Biochemist: Burying a polar group means stripping off its water, so a binder has to offer it something in return. That is the problem at this helical site, where asparagines and charged residues mingle with greasy side chains. The target is a tetratricopeptide TPR_1 repeat-containing protein from Methanobacterium, possibly just one domain of it.

Target sequence: MSKLSGEWNNEGIEFYENGQYPEALKCYEKALELDKNFVQALNNKGNVLRVLGRYDESLESFDTAILKEPKNAELWVNKGAVYYEMDDYNQAIECYDEALKIEPKNTNALSNKGAALANSGDLDSGMECFNEALKIDPLDVNAHINRDKLKDFMDNTT

Starting 90-residue minibinder: MRIQADSKERILYIAFTEEEYEKYGKLIIKKAEELRKKHNIDEVRIFIPSDGKSPYSSEHSKGKFVNNNNDPSLKGVIEALIEEYEELKK

The predicted pose of the binder on its target:
Amino acid sequence: MSKLSGEWNNEGIEFYENGQYPEALKCYEKALELDKNFVQALNNKGNVLRVLGRYDESLESFDTAILKEPKNAELWVNKGAVYYEMDDYNQAIECYDEALKIEPKNTNALSNKGAALANSGDLDSGMECFNEALKIDPLDVNAHINRDKLKDFMDNTT
Amino acid sequence: MRIQADSKERILYIAFTEEEYEKYGKLIIKKAEELRKKHNIDEVRIFIPSDGKSPYSSEHSKGKFVNNNNDPSLKGVIEALIEEYEELKK
């Protein structure tokens, strides 16, 4: 073979950055043919499959990555994002909770959990998540956006 | 300093404390504008929590709450800006 699994993965990232998602996916799959345990390639494959709307395949790729790196909170956050796009907020929250078991101060997981709670109608629990994220990191932009969106929603619908 | 991207809206957010903005903002923003053009990002938005302005805007008022999924499409840009910031702190 003339190309390493890492080189295939890097080429996939370049295609992905250019919006060439089918080409990116092929590169990640070639990286995984060379190294089936390549968690970064599994993660990248999961993300491109999500962008392509191939949700079941995306979840499978993240599940494979999680089996190989069970203490990687980012994989759980990314899996949760798939469920979030599917409007399966209960499953999204379960994924974010797994990420928070690994990294209790992960403000991405907190803000994303808050977003899922708010979209599912549990506004108070959503607000608590945003406030907790901002207590940990006052510079978290997405938590600020979400908290202010929720405040605006609550002020205008009650 | 925190950097977050909205790949859907193609916006790069850079959050500073007031002190960080005064010390490093000009140089970091310059670097971010260079990277924005290379990576097809439409806008760089600066957020300083102490200035009383919110990053929440009209594009956020409809639809779902924002979900940060660690999209790899902008990971390289974010890492480059973090590296620039850390070098400036030395």

Structural biologist: Every structure and binding outcome here is computed, not measured. Each variant is compared with the template, the best design so far.

Biochemist: Does binding rise after Y13W+S73V+G76R in the binder?

Structural biologist: Yes, it is predicted to rise, and this becomes the template. On the second helix, R76 reaches target I13, and V73 lies against target E17 where serine met target Y16. Strand residue W13 keeps target V141 but loses I145. Binder R2 also gains hydrogen bonds to target T107 and N108 and a salt bridge to D140. No single substitution can claim the credit.

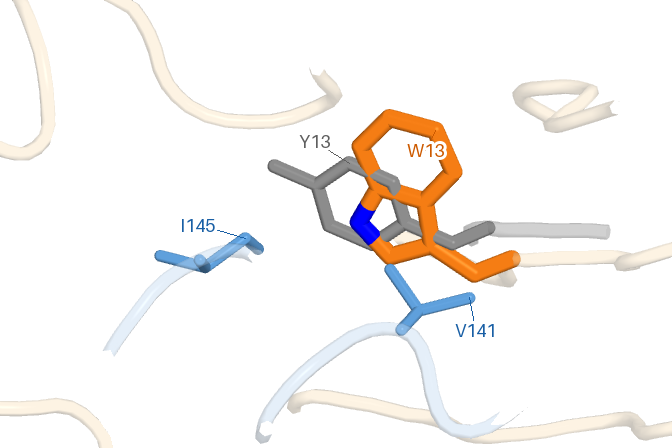
Y13W beside target V141 and I145, with the old side chain gray, the new one orange and target residues blue. Only one of the repeated predictions is pictured each time, with dashes for its possible hydrogen bonds; the text goes by what most predictions agree on, which may be fewer bonds.

Biochemist: Good or bad for binding: P49A+P55A+F65L?

Structural biologist: Very bad, by prediction, and no reliable pose emerges. In the template's loops, P49 rests on target L139, P55 on target V141, H144 and I145, and F65 among target A115, A118, N146, K149 and L150. Shrinking them plausibly sacrifices nonpolar contact, and removing prolines may loosen the loop.

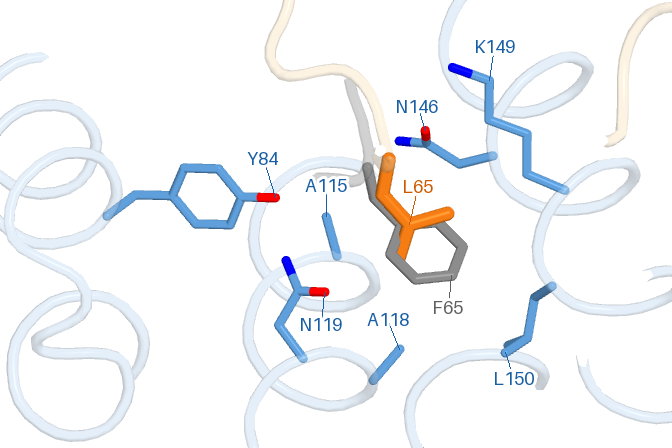
F65L with target Y84, A115, A118, N119, N146, K149 and L150.

Biochemist: What would you expect from R2Y+F65N+N70D?

Structural biologist: Expect much weaker binding, again without a trustworthy placement. Tyrosine cannot replace R2's salt bridges to target D137 and D140. Asparagine puts a small polar group where F65 meets a largely nonpolar patch, and aspartate brings negative charge to where N70 hydrogen-bonds with target E74. Any of these could hurt.

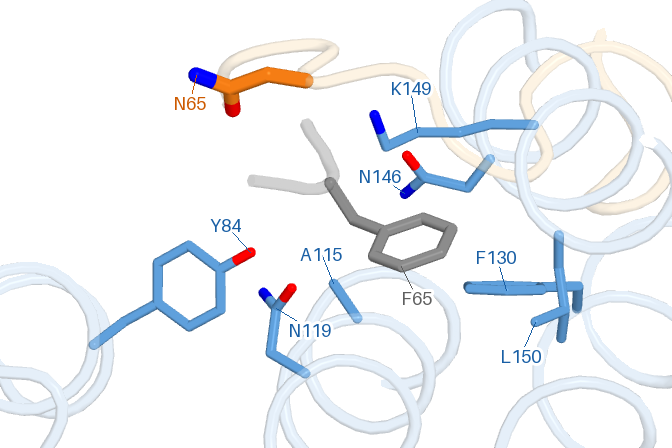
F65N, with the variant laid onto the earlier design's pose, near target Y84, A115, F130 and L150.

Biochemist: Does K8H+F47Y+P72N raise binding?

Structural biologist: No, predicted binding stays about flat, so the template stands. Binder position 8 only grazes target E85 either way. Y47 keeps the ring's contacts with target V141 and H144 and adds a hydrogen bond to H144. N72 trades packing on target Y16 and N44 for hydrogen bonds to E74 and N78, while binder N70 loses its backbone bonds to target N47 and N78. Gains and losses may cancel.

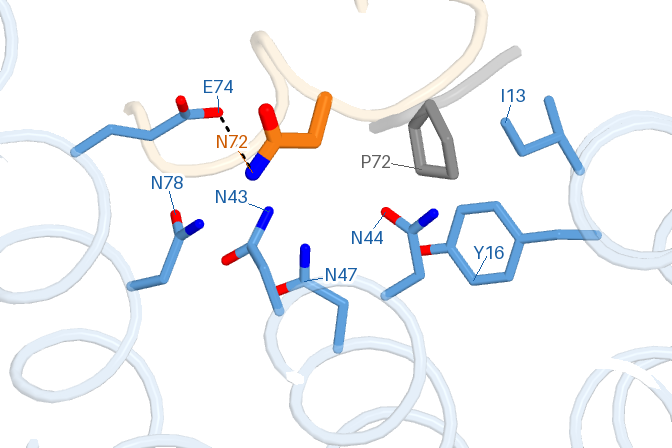
P72N with target Y16, N44, E74 and N78.

Biochemist: Is F16W+F65I+K75R good or bad?

Structural biologist: Very bad, in the model. Binder position 16 still just brushes target L139, and R75 preserves the salt bridge to target E74. The conspicuous change is I65, which keeps target N146 and K149 but loses A115, A118 and L150, its backbone bond moving from Y84 to N119. I infer that a short, branched side chain cannot match the ring's reach.

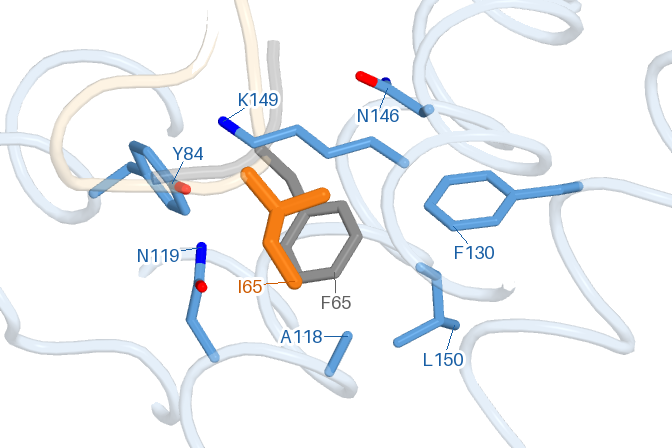
F65I with target Y84, A118, N119, N146, K149 and L150.

Biochemist: What should happen with F16L+F47T+K64V?

Structural biologist: Expect far weaker binding, with no dependable pose. Binder F16 hardly meets the target, but strand residue F47 covers target V141 and H144. Loop residue K64 lies along target Y84, Y89 and N119 and pairs with D87. Valine has neither lysine's length nor its charge, and threonine lacks the ring, so both are suspects.

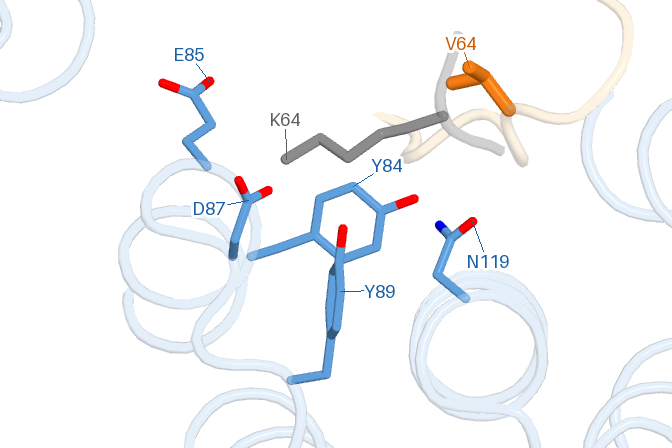
K64V with target Y84, D87, Y89 and N119.

Biochemist: Does binding rise with Q4R+V66Q+V73S?

Structural biologist: No, it is predicted to fall. On the first strand, Q4 hydrogen-bonds to target D140 and the backbone of V141 and N142, whereas R4 merely leans on N142. Neighboring binder R2 loses its bonds to target T107, N108 and D140. Q66 keeps its backbone bond to target N146 but shifts from N142 to I145, and S73 scarcely reaches target E17. The disrupted strand network is my likeliest explanation.

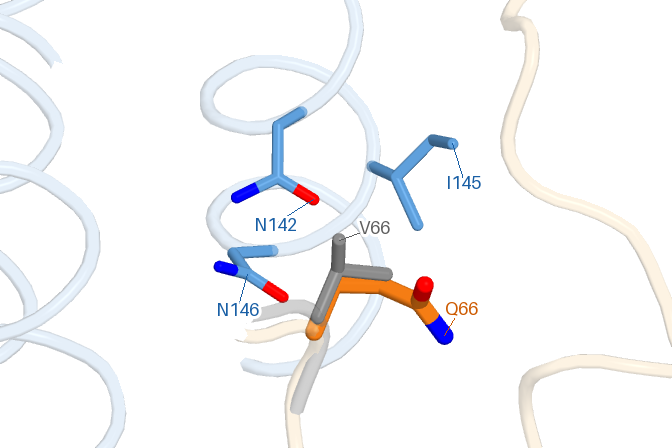
V66Q with target N142, I145 and N146.

Biochemist: Good or bad: R2A+A15P+E20H?

Structural biologist: Bad, the prediction says. A2 makes no lasting contact, forfeiting arginine's links to target T107, N108, D137 and D140, and binder Q4 lets go of target D140 and V141. P15 still touches target L139, though proline removes a backbone hydrogen-bond donor from a strand. H20 gives up only a glancing contact with that same leucine.

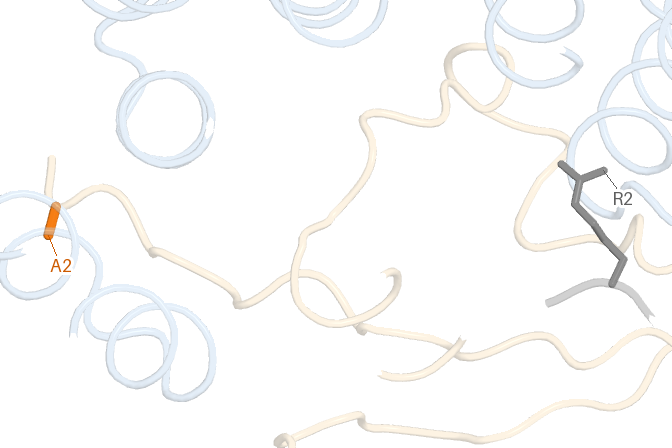
R2A, with the old binder laid onto the new pose and no target residue close enough to draw.

Biochemist: What would you expect of R10M+K64L+D71L?

Structural biologist: Expect a large drop in binding. M10 loses arginine's hydrogen bond to the backbone of target E17, while L71 sits on target Y16 as aspartate did. L64 abandons the salt bridge with target D87 and moves to A115, N146 and K149, which binder F65 contacts in the template. That suggests the loop settles differently without its lysine.

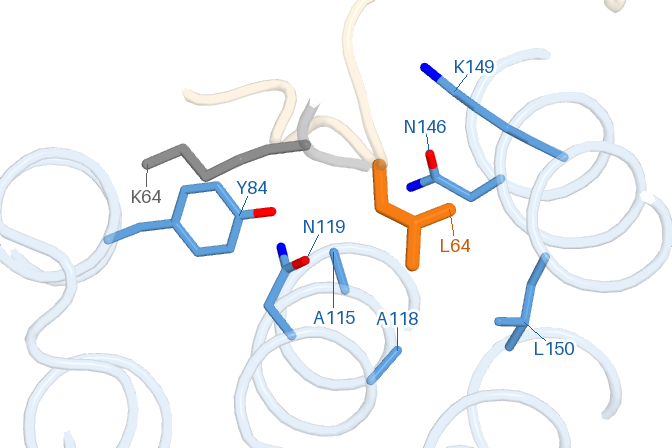
K64L with target Y84, A115, N119, N146 and K149.

Biochemist: Does N68Q+N70P+V73S improve binding?

Structural biologist: No, computed binding is about level, and we keep the template. Q68 retains the backbone bond to target N112 and switches its side-chain bond from N108 to N142. P70 packs against target N78, surrendering hydrogen bonds to N47, E74 and N78. S73 touches target E17 much as valine does. Those bonds at binder position 70 seem dispensable, at least in this combination.

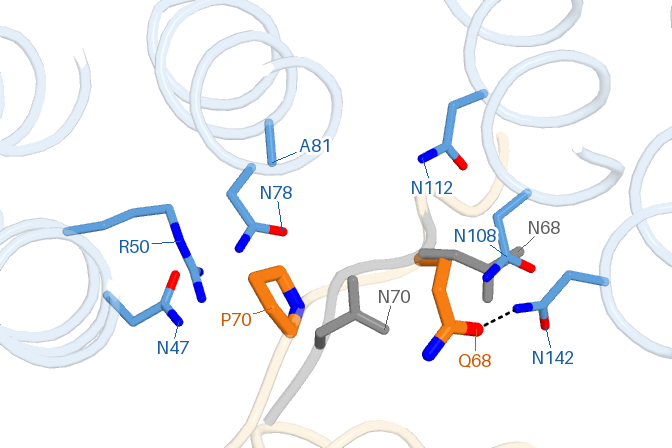
N68Q and N70P with target N47, N78, N108, N112 and N142.

Biochemist: Would Q4R+H60N+V66D be good or bad?

Structural biologist: Very bad, as modelled. R4 touches target V141 and N142 without glutamine's hydrogen bonds, and binder R2 again loses target T107, N108 and D140. N60 drops histidine's packing on target I145 and its backbone bond to K149. D66 keeps the backbone bond to target N146 but no longer packs on N142, and may pay to bury an unpaired charge.

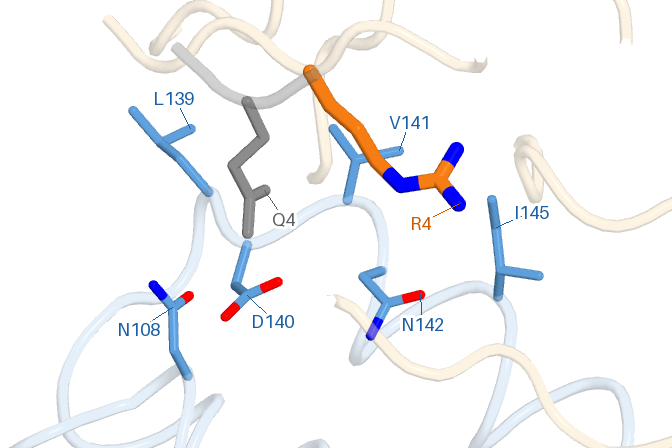
Q4R with target N108, D140, V141 and N142.

Biochemist: And your expectation for Q4F+S7M+R10Q?

Structural biologist: Expect weaker binding. F4 covers target D140, V141 and N142, but its ring cannot replace the amide's hydrogen bonds. Binder R2 suffers the same losses as with Q4R, suggesting that Q4 helps position it. M7 loses a marginal contact with target Y16, and Q10 loses the bond to target E17's backbone.

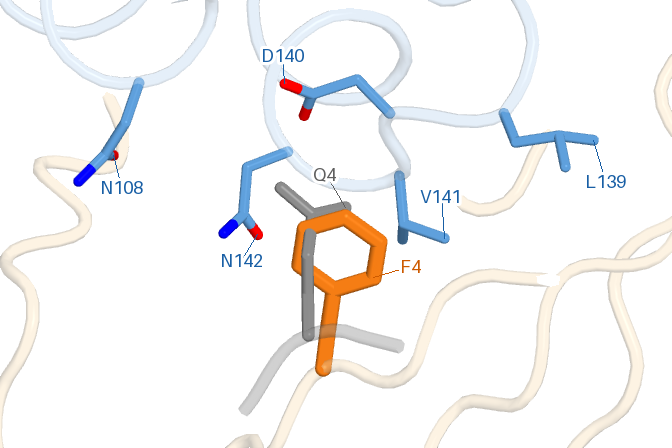
Q4F with target N108, D140, V141 and N142.

Biochemist: Does binding rise after W13Y+N67T+N68Q?

Structural biologist: Yes, it rises in the prediction, giving a new template that also keeps V73 and R76. The restored Y13 reaches target I145 as well as V141. T67 stays against target Y84 and N112, without asparagine's bond to Y96. Q68 both hydrogen-bonds to and packs against target N108, and binder V66 gains target I145. Closer packing may explain it. N68Q also appeared in a level variant, so I would not credit it alone.

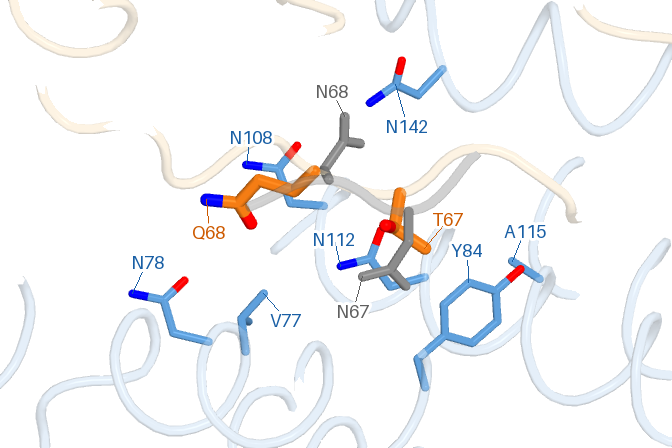
N68Q and N67T with target Y84, N108, N112 and N142.

Biochemist: Good or bad for binding: A15S+F47M+R76Q?

Structural biologist: Predicted to be very bad. S15 adds a hydrogen bond to target L139's backbone, and M47 touches target V141 as well as H144. But Q76 loses arginine's bond to target N10 and most of its contact with I13, while binder P55 slips off target V141 and H144. Perhaps flexible methionine supports that loop less well than a ring, though the contacts leave the size of the drop unexplained.

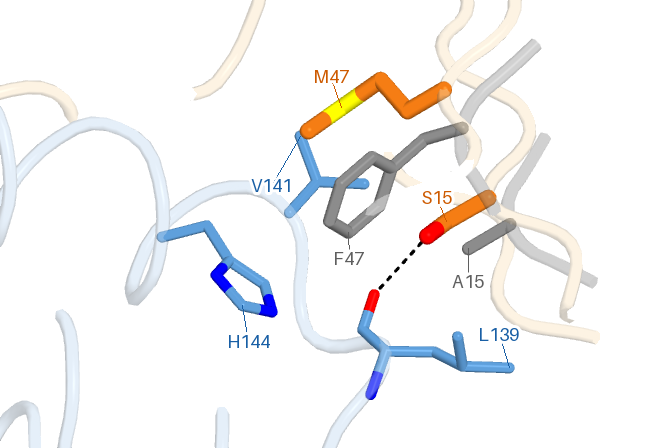
A15S and F47M with target L139, V141 and H144.

Biochemist: What would H39Y+Q68L+N70R do?

Structural biologist: Expect much weaker binding. Y39, on the first helix, loses histidine's hydrogen bond to target E17. L68 moves to target V141 and N142, giving up the bonds to N108 and N112. R70 leaves target N47 and N78 for N108, and binder R2 loses its bonds to target T107 and N108. The polar groups here are probably left with poorer partners.

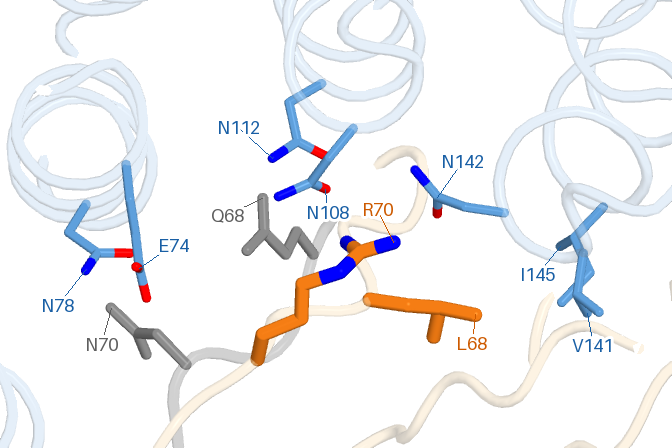
Q68L and N70R with target N78, N108, N112, V141 and N142.

Biochemist: Does binding go up with R2Q+Y56F+N70K?

Structural biologist: No, predicted binding falls steeply. Q2 hydrogen-bonds to target D137 but forms no salt bridges and misses T107 and N108. In the loop, F56 retains tyrosine's packing on target I145, D148, K149 and D152, yet lacks the hydroxyl that bonds to D152. K70 makes backbone bonds to target N47 and N78, and binder R76 loses target N10. Weaker pairing with the aspartates is a plausible cause.

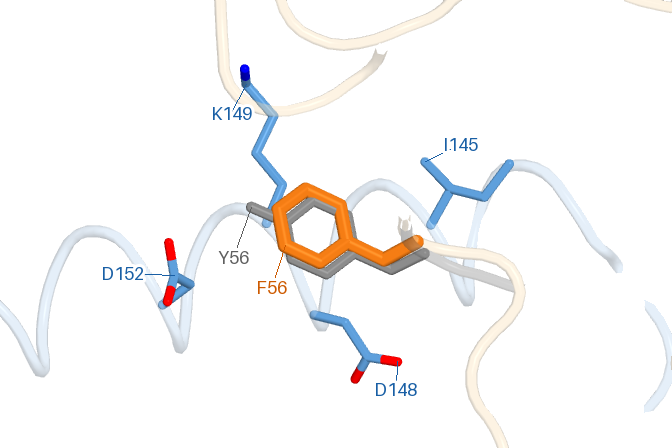
Y56F with target I145, D148, K149 and D152.

Biochemist: Is Q4R+P49Y+S54K good or bad?

Structural biologist: Very bad by prediction, and the binder cannot be placed with confidence. It loses Q4's amide, puts a bulky ring where P49 meets target L139, and removes the S54 hydroxyl that bonds to target D148. Lysine could pair with that aspartate in principle, but may be too long here.

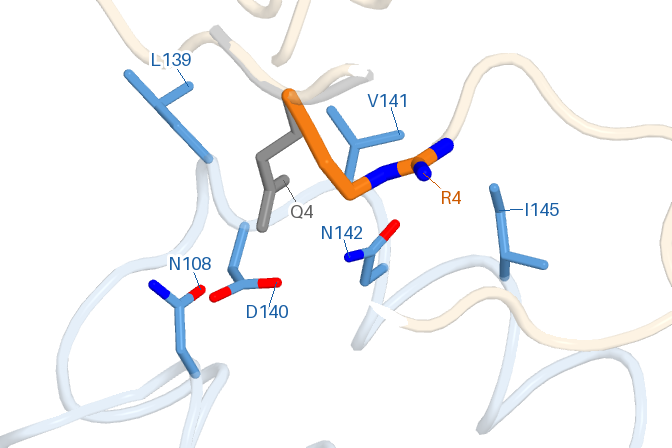
Q4R, with the variant laid onto the earlier design's pose, near target N108, D140, V141 and N142.

Biochemist: What would you expect from S54F+K64S+V66T?

Structural biologist: Expect far weaker binding, with no convincing pose. F54 cannot hydrogen-bond to target D148, and S64 lacks the charge to pair with target D87. T66 keeps valine's shape but brings a hydroxyl to the contact with target I145. Their separate costs are unknown.

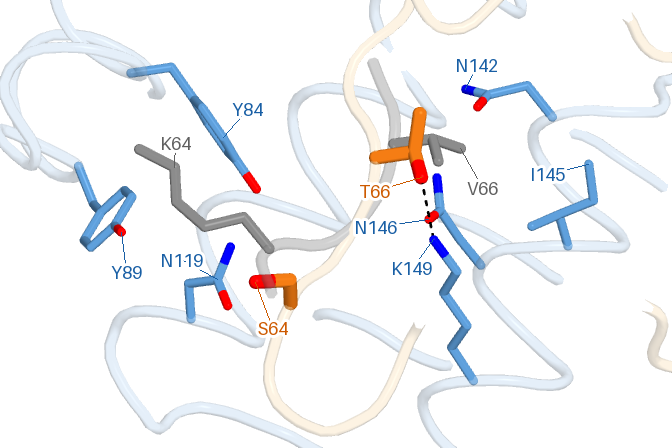
V66T and K64S with target Y84, Y89, N119, N142, I145 and N146.

Biochemist: Which design comes out best overall?

Structural biologist: The template carrying N67T+N68Q+S73V+G76R, with Y13 restored. It is predicted to bind far better than the start, and its modelled interface is confident.

Final sequence: MRIQADSKERILYIAFTEEEYEKYGKLIIKKAEELRKKHNIDEVRIFIPSDGKSPYSSEHSKGKFVTQNNDPVLKRVIEALIEEYEELKK

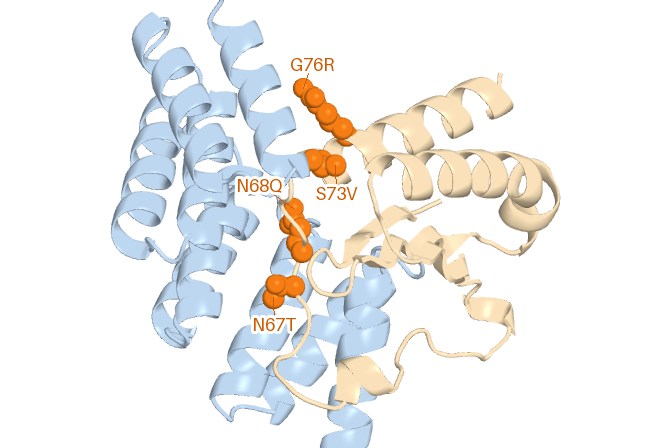
The whole final complex, with the target pale blue, the binder pale orange and side chains that differ from the start as orange spheres.

Biochemist: So what does this target want from a binder?

Structural biologist: Since substitutions always came in groups, each preference is an inference. The predictions favor phenylalanine at binder 65, reaching target A115, A118, F130 and L150, beside lysine at 64 for target Y84 and D87. They favor arginine at binder 2 for target D137 and D140, and glutamine at 4 for the target backbone nearby.

The target's L139, V141, H144 and I145 suit nonpolar cover from binder Y13, F47, P49, P55 and V66. Its D148 and D152 suit the hydroxyls of binder S54 and Y56. Binder T67 and Q68 fit against target N112 and N108, while binder R76 reaches target N10 and I13.

Binder positions 47, 70, 72 and 73 allow some latitude, accepting tyrosine, proline, asparagine and serine respectively in the combinations tried. The predictions discourage shrinking binder F65, removing the charge at 2 or 64, or replacing the amide at 4 with arginine or a ring. Where the target offers a polar group, they generally favor a partner of the right length and chemistry over extra bulk.